Mutational Analysis of an Antibody Interface with a DUF469 Family Protein

A surface that mixes hydrocarbon with carboxylates poses two problems at once. Nonpolar groups reward close burial, whereas acidic groups are costly to strip of water unless they receive a hydrogen bond or countercharge in return. An antibody Fv faced such a surface on a DUF469 family protein from Akkermansiaceae, where helices, strands and aspartate-rich loops meet. All structures and binding effects described here were computed, and none was measured.

Target sequence: MKKRLRKKYRVGEFKELCFEFSFDYKGDVAAPECEQFLHAFVEECIEANGLDCEGNITDDSCNIIAKAVDPTQTSEAQRQAVKSWLEARSDVELKSFGELQDAWYASC

Starting Fv: VH: QVQLLQSGAELVRPGASVTLSCKASGYPHIFTQFHWVKQTPVRGLDWIGAFSLGNDEAASNQKVKGRAILTADKSSSTAYMELRSLTSEDSAVYYCTRSLLSIILDVWGTGTTVTVSS VL: DVLMTQTPLSLPVSLGGQASISCRSSQSLVSSRGNNYLEWYLQKPGQSPKLLIYKGSNRFSGVPDRFSGSGSGTDFTLKISRVETEDLGVYYCFQSLQLPFTFGGGTKLEIK

Here is the predicted structure of the unmutated complex.
Amino acid sequence: MKKRLRKKYRVGEFKELCFEFSFDYKGDVAAPECEQFLHAFVEECIEANGLDCEGNITDDSCNIIAKAVDPTQTSEAQRQAVKSWLEARSDVELKSFGELQDAWYASC
Amino acid sequence: QVQLLQSGAELVRPGASVTLSCKASGYPHIFTQFHWVKQTPVRGLDWIGAFSLGNDEAASNQKVKGRAILTADKSSSTAYMELRSLTSEDSAVYYCTRSLLSIILDVWGTGTTVTVSS
Amino acid sequence: DVLMTQTPLSLPVSLGGQASISCRSSQSLVSSRGNNYLEWYLQKPGQSPKLLIYKGSNRFSGVPDRFSGSGSGTDFTLKISRVETEDLGVYYCFQSLQLPFTFGGGTKLEIK
């Protein structure tokens, strides 16, 4: 398939990838540490690894979709970095952690 | 510390629309939920609705049934509420407030007074 | 909608006295995880509301320990010991379990 068609149909090197995960925050949701955790999550876990994220966060569950700033570059290394960061936190219980998936057919 | 800066007082005619704004400052979080709360002397505080930056979703009280349009602009950290088809019952102080992980309204704006002339 | 009923509507107290405010919901405010989704707010004259108590009984940062929340399910109480002039205003309970979120009608605390 020619490069132009691969770009148009978002396949091959132009396929966009994301990964989904969910966790519970185990700290006090109204303490300053909660807002500090959320800033650390965004800055250290997501942005420092070249990612963007969106999702629905509540005190019952946090459901996140992440992808690279250029989603054609979302990598297994980035996915593993996020997983490792979450697993290292004492104030997080990781509930599920998904594989790289096609961003056009996922909840992304 | 996040602060919420609300737009100024509004004097409007029945049947018109008004848009209220609420700008978050002091490093607002990308998962901020903006809430709007109406206050009158008779009814006290009434929750109107919310807009969640994290997934760009809005929810609103059925009492405003399609008259309240809730939006936000992530780049300016500003939430908006458009109220349509105003009546004298809409004359009130409208607060903007925020929540993060739990629906705990820990930061409040100073309120915007809306007066609908009868 | 979850109806939130506060009593009393007006509560005169003496300085240094005690106050007790009741909030009753038409439905249980206990989540599947066992948390009470009930908050207390204070609006002092001329000010915006401020958070006092979250999840039924937890004091928000900076709130004096003379404020205490108790109760579970459908019945909640805010108690204020050693009432001071800075405690005057209108107290609201708020449920955050079920949309639309709802406030109680308010209780005005005033000096006799």
């Amino acid at each position: 398939m020619k490069k132009r068609l691969r770009k148009k149909y978002r396949v091959g090197e132009f396929k966009e990838l994301c990964f989904e995960f969910s966790f519970d925050y185990k700290g006090d949701v109204a303490a300053p540490e909660c807002e500090q955790f959320l800033h650390a999550f965004v800055e250290e876990c997501i942005e420092a690894n070249g990612l963007d994220c969106e999702g629905n966060i509540t005190d019952d569950s946090c459901n996140i979709i992440a992808k690279a700033v250029d989603p054609t570059q979302t990598s297994e290394a980035q996915r593993q970095a996020v997983k490792s960061w979450l697993e290292a936190r004492s104030d997080v219980e990781l509930k599920s952690f998904g594989e790289l998936q096609d961003a056009w057919y996922a909840s992304c | 510390q996040v602060q919420l800066l609300q737009s100024g007082a509004e004097l409007v005619r029945p049947g018109a629309s008004v848009t209220l704004s609420c700008k978050a400052s002091g490093y607002p979080h990308i998962f901020t939920q903006f809430h709007w709360v109406k206050q009158t002397p008779v009814r006290g505080l009434d929750w109107i609705g919310a807009f969640s930056l994290g997934n760009d979703e809005a929810a609103s009280n059925q009492k405003v049934k399609g008259r309240a349009i809730l939006t936000a602009d992530k780049s300016s950290s500003t939430a908006y509420m458009e109220l349509r088809s105003l009546t004298s019952e809409d004359s009130a102080v409208y607060y903007c407030t925020r929540s993060l992980l739990s629906i705990i309204l820990d930061v409040w704006g100073t309120g915007t007074t809306v007066t609908v002339s009868s | 909608d979850v109806l939130m009923t506060q009593t009393p509507l007006s509560l005169p107290v003496s300085l240094g006295g005690q106050a007790s405010i009741s909030c009753r919901s038409s439905q249980s405010l206990v989540s599947s995880r066992g948390n009470n989704y009930l908050e207390w707010y204070l609006q002092k004259p001329g000010q915006s509301p401020k958070l006092l108590i979250y999840k039924g009984s937890n004091r928000f940062s900076g709130v004096p320990d003379r404020f205490s929340g108790s109760g579970s399910g459908t019945d909640f109480t805010l108690k204020i010991s050693r009432v001071e002039t800075e405690d005057l205003g209108v107290y609201y309970c708020f449920q955050s379990l079920q949309l639309p979120f709802t406030f109680g009608g308010g209780t005005k605390l005033e000096i006799k």

The prefixes H: and L: mark the binder's heavy and light chains, and unprefixed residues belong to the target. Numbering is sequential along each chain and follows no antibody scheme. Each mutant was built on, and compared with, the best design so far, termed the baseline.

(1) H:H29R replaced a CDR-H1 histidine that lay against the helical residues L38 and H39 and hydrogen-bonded to their backbone. The model suggested that the mutation left affinity about where it was, and the baseline stood. Arginine kept contact only with H39, while H:F31 drew away from G55. The histidine's hydrogen bonds therefore seemed dispensable.

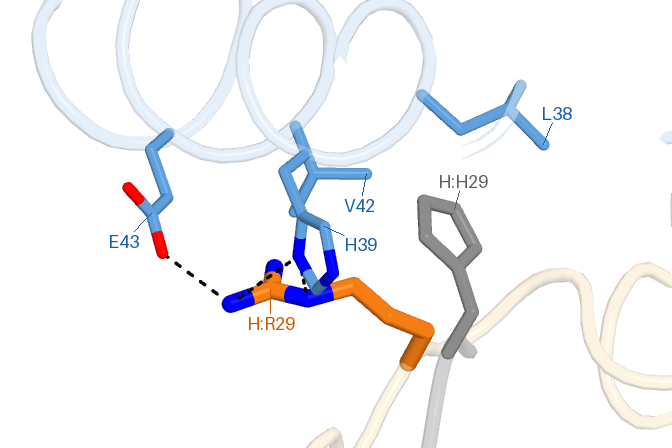
H:H29R beside L38, H39, V42 and E43, with the old side chain in gray, the new one in orange and target residues in blue. The close-ups each come from a single predicted structure, whose polar contacts are dashed; the description keeps to bonds found in a majority of the models.

(2) H:F31I altered the CDR-H1 phenylalanine that nestled among helical V42 and the strand residues C53, E54, G55, I57 and I64. Carrying it, the modelled complex appeared far less stable than the baseline, and the mutation was dropped. No reliable binding geometry emerged, so its contacts could not be read. Isoleucine is also hydrophobic, but its shorter, branched shape probably could not fill the space between helix and strands as the flat ring did.

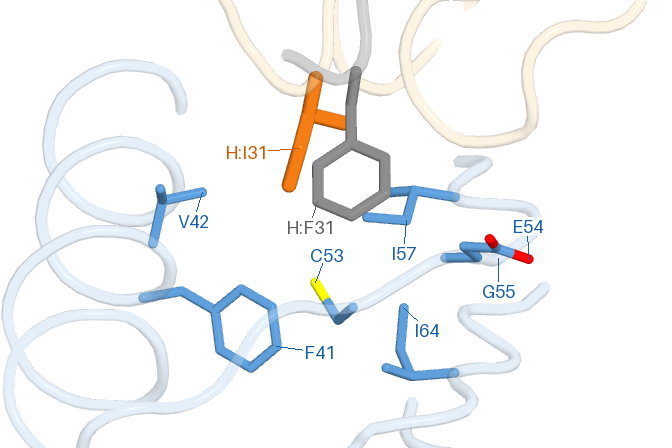
H:F31I with F41, V42, C53, E54, G55, I57 and I64.

(3) H:N55T changed a CDR-H2 asparagine that only grazed G55 and N56 on a target strand. The prediction was a regression from the baseline, which was retained. Threonine settled against N56, but H:H29 lost its side-on contact with H39. Branching close to the backbone may have suited this loop less well than asparagine did.

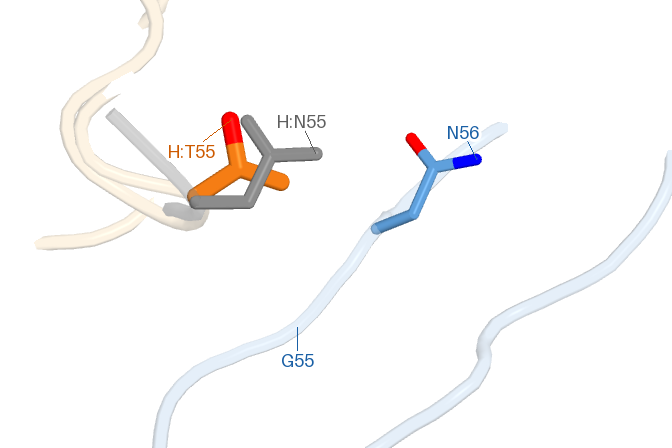
H:N55T near G55 and N56.

(4) H:L101T made a polar residue of the CDR-H3 leucine that touched Y25, V29, C34, L38, T58 and D59 and shared a backbone hydrogen bond with D59. If tested, the mutant would be expected to fall behind the baseline, so leucine stayed. Threonine kept the backbone bond, held V29, C34 and L38 and reached I57, but gave up Y25 and T58. H:H29 also lost its hydrogen bonds to the helix. A shorter side chain bearing a hydroxyl was probably a poor match for this largely nonpolar hollow.

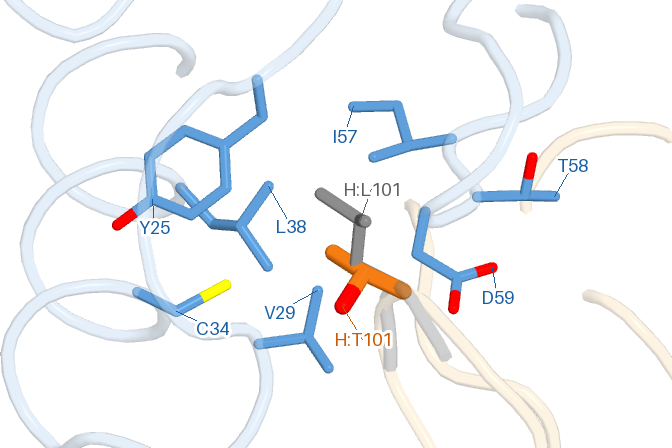
H:L101T among Y25, V29, C34, L38, I57, T58 and D59.

(5) L:Y37K exchanged a CDR-L1 tyrosine that rested on D59 and hydrogen-bonded to both D59 and D60 in an acidic loop. The mutant looked like a better binder in the model and became the baseline. Lysine formed a salt bridge with D59, and new hydrogen bonds joined H:S102 to D60 and L:S31 to D59, although H:L101 let go of T58 and D59. A flexible cation plausibly compensated the adjacent carboxylates better than a neutral phenol had.

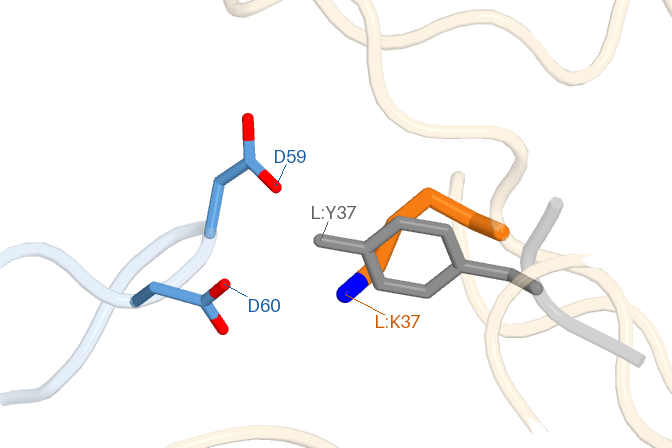
L:Y37K facing D59 and D60.

(6) H:I103L swapped one isomer for another at a CDR-H3 position with no persistent target contact. The computed verdict was weaker binding, and the mutation was set aside. Leucine did not engage the target either, but its surroundings shifted. H:Q33 bonded to the I57 backbone and H:L101 regained its backbone bond with D59, while the H:S102–D60 and L:S31–D59 hydrogen bonds and a salt bridge from L:K55 to D60 disappeared. The effect was presumably indirect, transmitted through the shape of the loop.

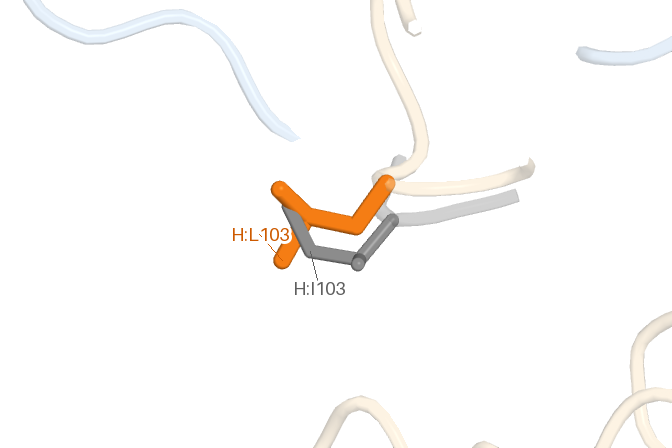
H:I103L, with no target residue close enough to be drawn.

(7) H:G54D added a side chain to the CDR-H2 glycine whose backbone hydrogen-bonded to that of G55. According to the model, affinity fell far below that of the baseline, which was kept. The backbone bond survived, and aspartate also touched G55 and bonded to the I57 backbone, while L:R33 slipped off D59. These contacts did not explain so large a loss. Possible causes were the desolvation of a carboxylate against an already acidic target and strain in a backbone suited to glycine.

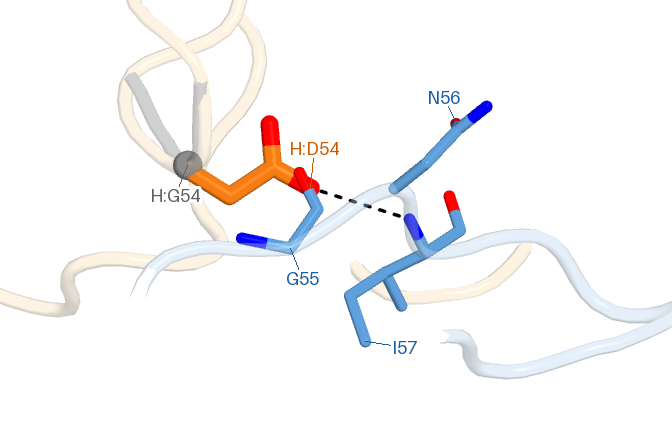
H:G54D alongside G55, N56 and I57.

(8) L:Y54W and L:F60I were introduced together. The framework tyrosine had hydrogen-bonded to D28 and, like the CDR-L2 phenylalanine, leaned on A30 in the same target loop. With both mutations, the predicted complex was much less stable, and neither was kept. Tryptophan found no lasting contact, isoleucine merely brushed A30, and H:S102, L:S31 and L:K55 lost polar links to D59 or D60. The light chain seemed to have lost its footing around A30, though the cost could not be divided between the mutations.

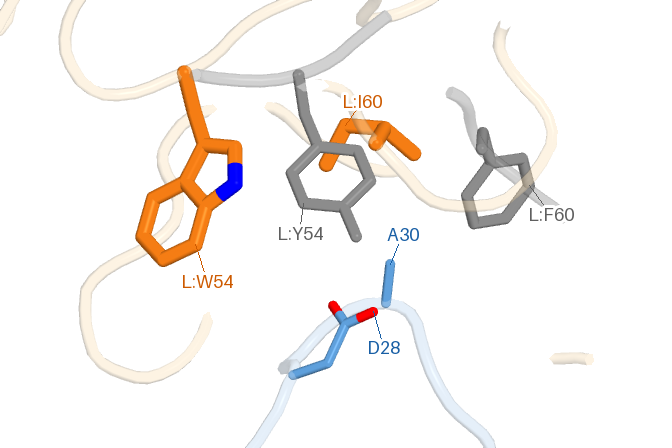
L:Y54W and L:F60I near D28 and A30.

(9) H:H29W put a larger ring in place of the histidine, which in this baseline lay against L38 and H39. The model registered essentially no change, and histidine remained. Tryptophan, like arginine before it, touched only H39. Extra bulk apparently found little to bury on this part of the helix.

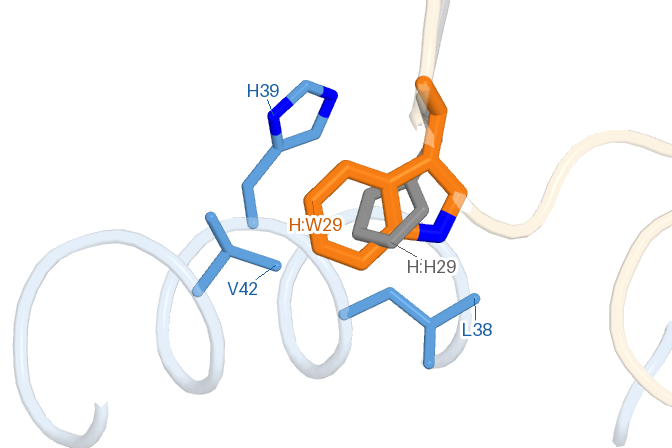
H:H29W with L38, H39 and V42.

(10) L:N35Y enlarged a CDR-L1 residue at the fringe of D59 and D60. In a binding test, this mutant would be predicted to trail the baseline, and it was not carried forward. Tyrosine remained just as peripheral. H:L101 recovered its contacts with T58 and D59, but the links from H:S102 and L:K55 to D60 and from L:S31 to D59 broke. As with H:I103L, the ring may have disturbed the polar network without contributing anything itself.

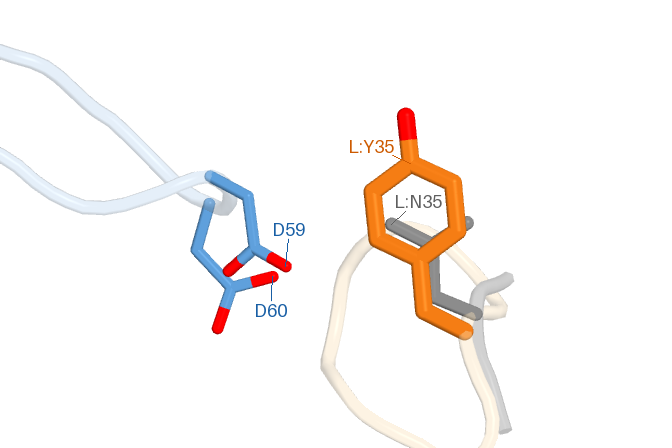
L:N35Y near D59 and D60.

(11) L:Y54I, with L:F60 left intact, replaced the tyrosine that bonded to D28 and touched A30. The variant looked like a far poorer binder in the prediction and was discarded. Isoleucine still reached A30 but could not hydrogen-bond to D28. H:L101 again returned to T58 and D59, while H:S102, L:S31 and L:R33 lost contacts with the acidic loop. Nonpolar contact with A30 seemed insufficient without the phenol.

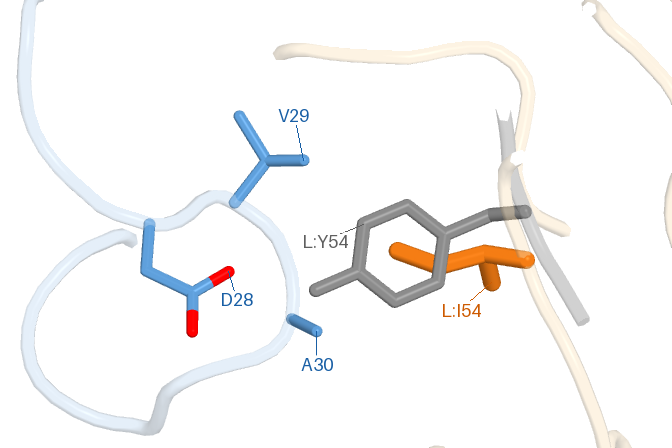
L:Y54I beside D28, V29 and A30.

(12) H:H29N substituted a small amide for the histidine lying against L38 and H39. The computed call was stronger binding, and this mutant became the baseline. Asparagine contacted V42 instead, H:F31 gained C62, and the L:K37 salt bridge moved from D59 to D60. Since the larger arginine and tryptophan had been neutral, a compact polar residue may have let CDR-H1 seat the phenylalanine more favorably.

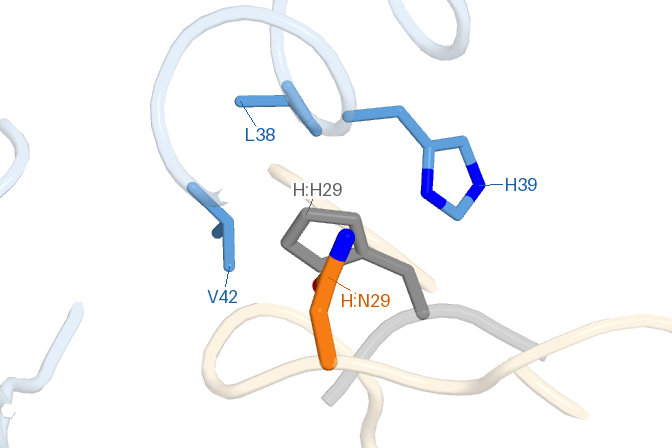
H:H29N with L38, H39 and V42.

(13) L:Y54L placed leucine where tyrosine now touched both D28 and A30 and still hydrogen-bonded to D28. The model indicated lower affinity than the baseline, so tyrosine was preserved. Leucine retained only A30, and L:K37 switched back from D60 to D59. Every substitution at this position had forfeited D28, which suggested that the reach and hydroxyl of tyrosine mattered more than hydrophobicity alone.

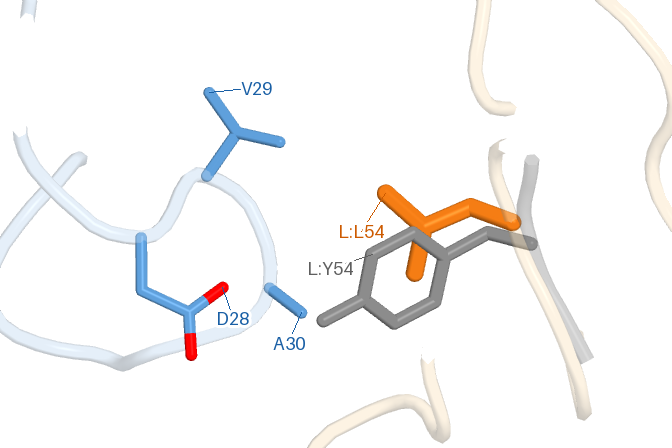
L:Y54L beside D28, V29 and A30.

(14) H:N29P replaced the recently adopted asparagine, whose contact was V42. The modelled complex appeared less stable than the baseline, and asparagine stayed. Proline lay against E35, L38 and H39, the H:Y27 backbone bonded to H39, and H:I30 met V42. However, H:F31 lost C62, and H:S102 and L:R33 lost hydrogen bonds to the acidic loop. Small size was evidently not enough, perhaps because the rigid ring drew CDR-H1 toward the helix at the expense of contacts elsewhere.

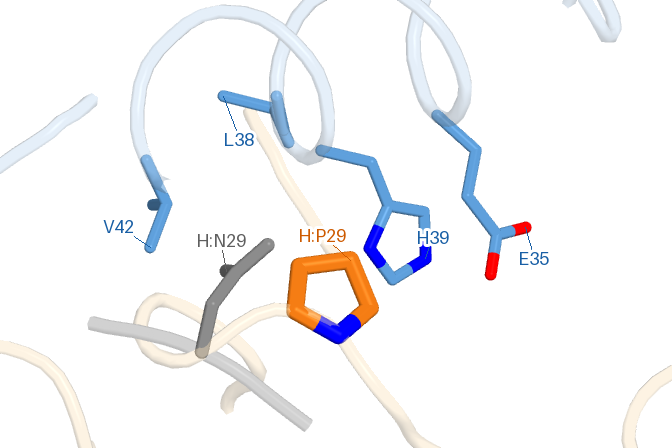
H:N29P against E35, L38, H39 and V42.

(15) L:S32Y changed a CDR-L1 serine that hydrogen-bonded to D59 in this baseline. The predicted result was no appreciable change, and serine was retained. Tyrosine made no sustained contact, but L:R33 formed a salt bridge with D59, and L:K37 moved there from D60. The neighboring cations probably made up for the missing hydrogen bond.

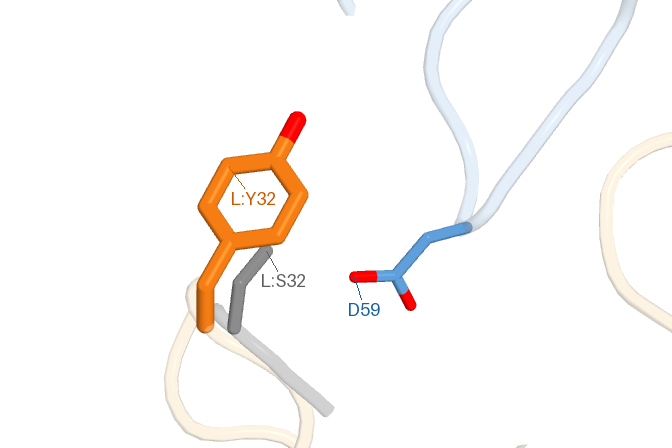
L:S32Y near D59.

(16) H:I103L and H:I104F were combined in CDR-H3, where the first isoleucine had no stable contact and the second only skimmed V29. The pair would be expected to outperform the baseline if tested, and both were adopted. Both new side chains met V29, and leucine also touched D59. H:S102 engaged T58 and the I57 backbone, H:F31 traded I64 for F23, and H:L101 released Y25 and V29. The loop seemed to have repacked around V29. H:I103L alone had been unfavorable on an earlier baseline and H:I104F was never tried alone, so neither could be credited individually.

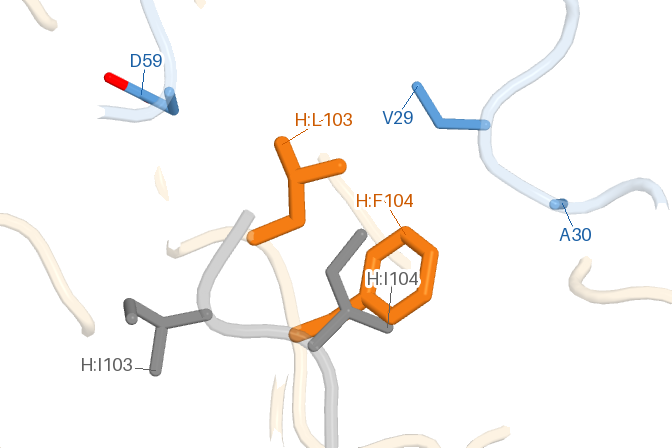
H:I103L and H:I104F with V29, A30 and D59.

The best design overall carried H:H29N, H:I103L, H:I104F and L:Y37K. It was predicted to bind far better than the starting Fv, with a confidently modelled interface.

Final Fv: VH: QVQLLQSGAELVRPGASVTLSCKASGYPNIFTQFHWVKQTPVRGLDWIGAFSLGNDEAASNQKVKGRAILTADKSSSTAYMELRSLTSEDSAVYYCTRSLLSLFLDVWGTGTTVTVSS VL: DVLMTQTPLSLPVSLGGQASISCRSSQSLVSSRGNNKLEWYLQKPGQSPKLLIYKGSNRFSGVPDRFSGSGSGTDFTLKISRVETEDLGVYYCFQSLQLPFTFGGGTKLEIK

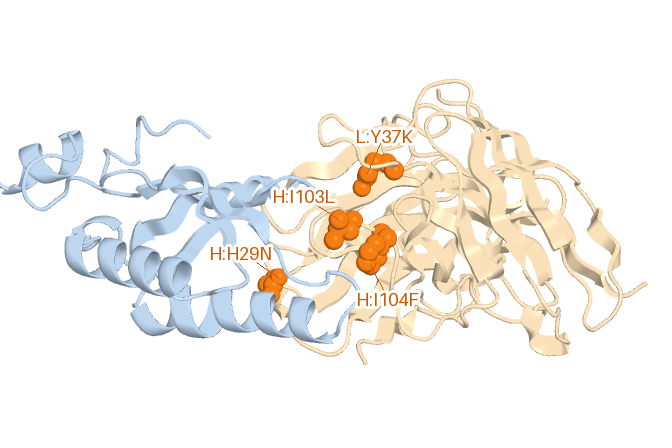
The whole final complex, with the target in pale blue, the binder in pale orange and side chains that differ from the start as orange spheres.

Taken together, the predictions favored hydrophobic anchoring by the heavy chain and charge complementarity from the light chain. The pocket lined by F23, L38, F41, V42, I57 and C62 was best served by phenylalanine at H:31, with asparagine at H:29 beside V42. L38 favored leucine at H:101, and V29 the pairing of H:L103 with H:F104. Glycine was preferred at H:54 and asparagine at H:55, both ending in backbone bonds with G55. The acidic residues were met by cations: L:K37 at D59, L:R33 at D24 and D60, and H:R98 at E35, although the two arginines were never varied. The loop from D28 to A30 favored tyrosine at L:54, even though its bond to D28 was absent from the final model.

The predictions argued against aliphatic replacements for H:F31 or L:Y54, a carboxylate at H:54, threonine at H:55 or H:101, and proline at H:29. Added bulk at the margins brought no predicted benefit at H:29 or L:32 and was unfavorable at L:35.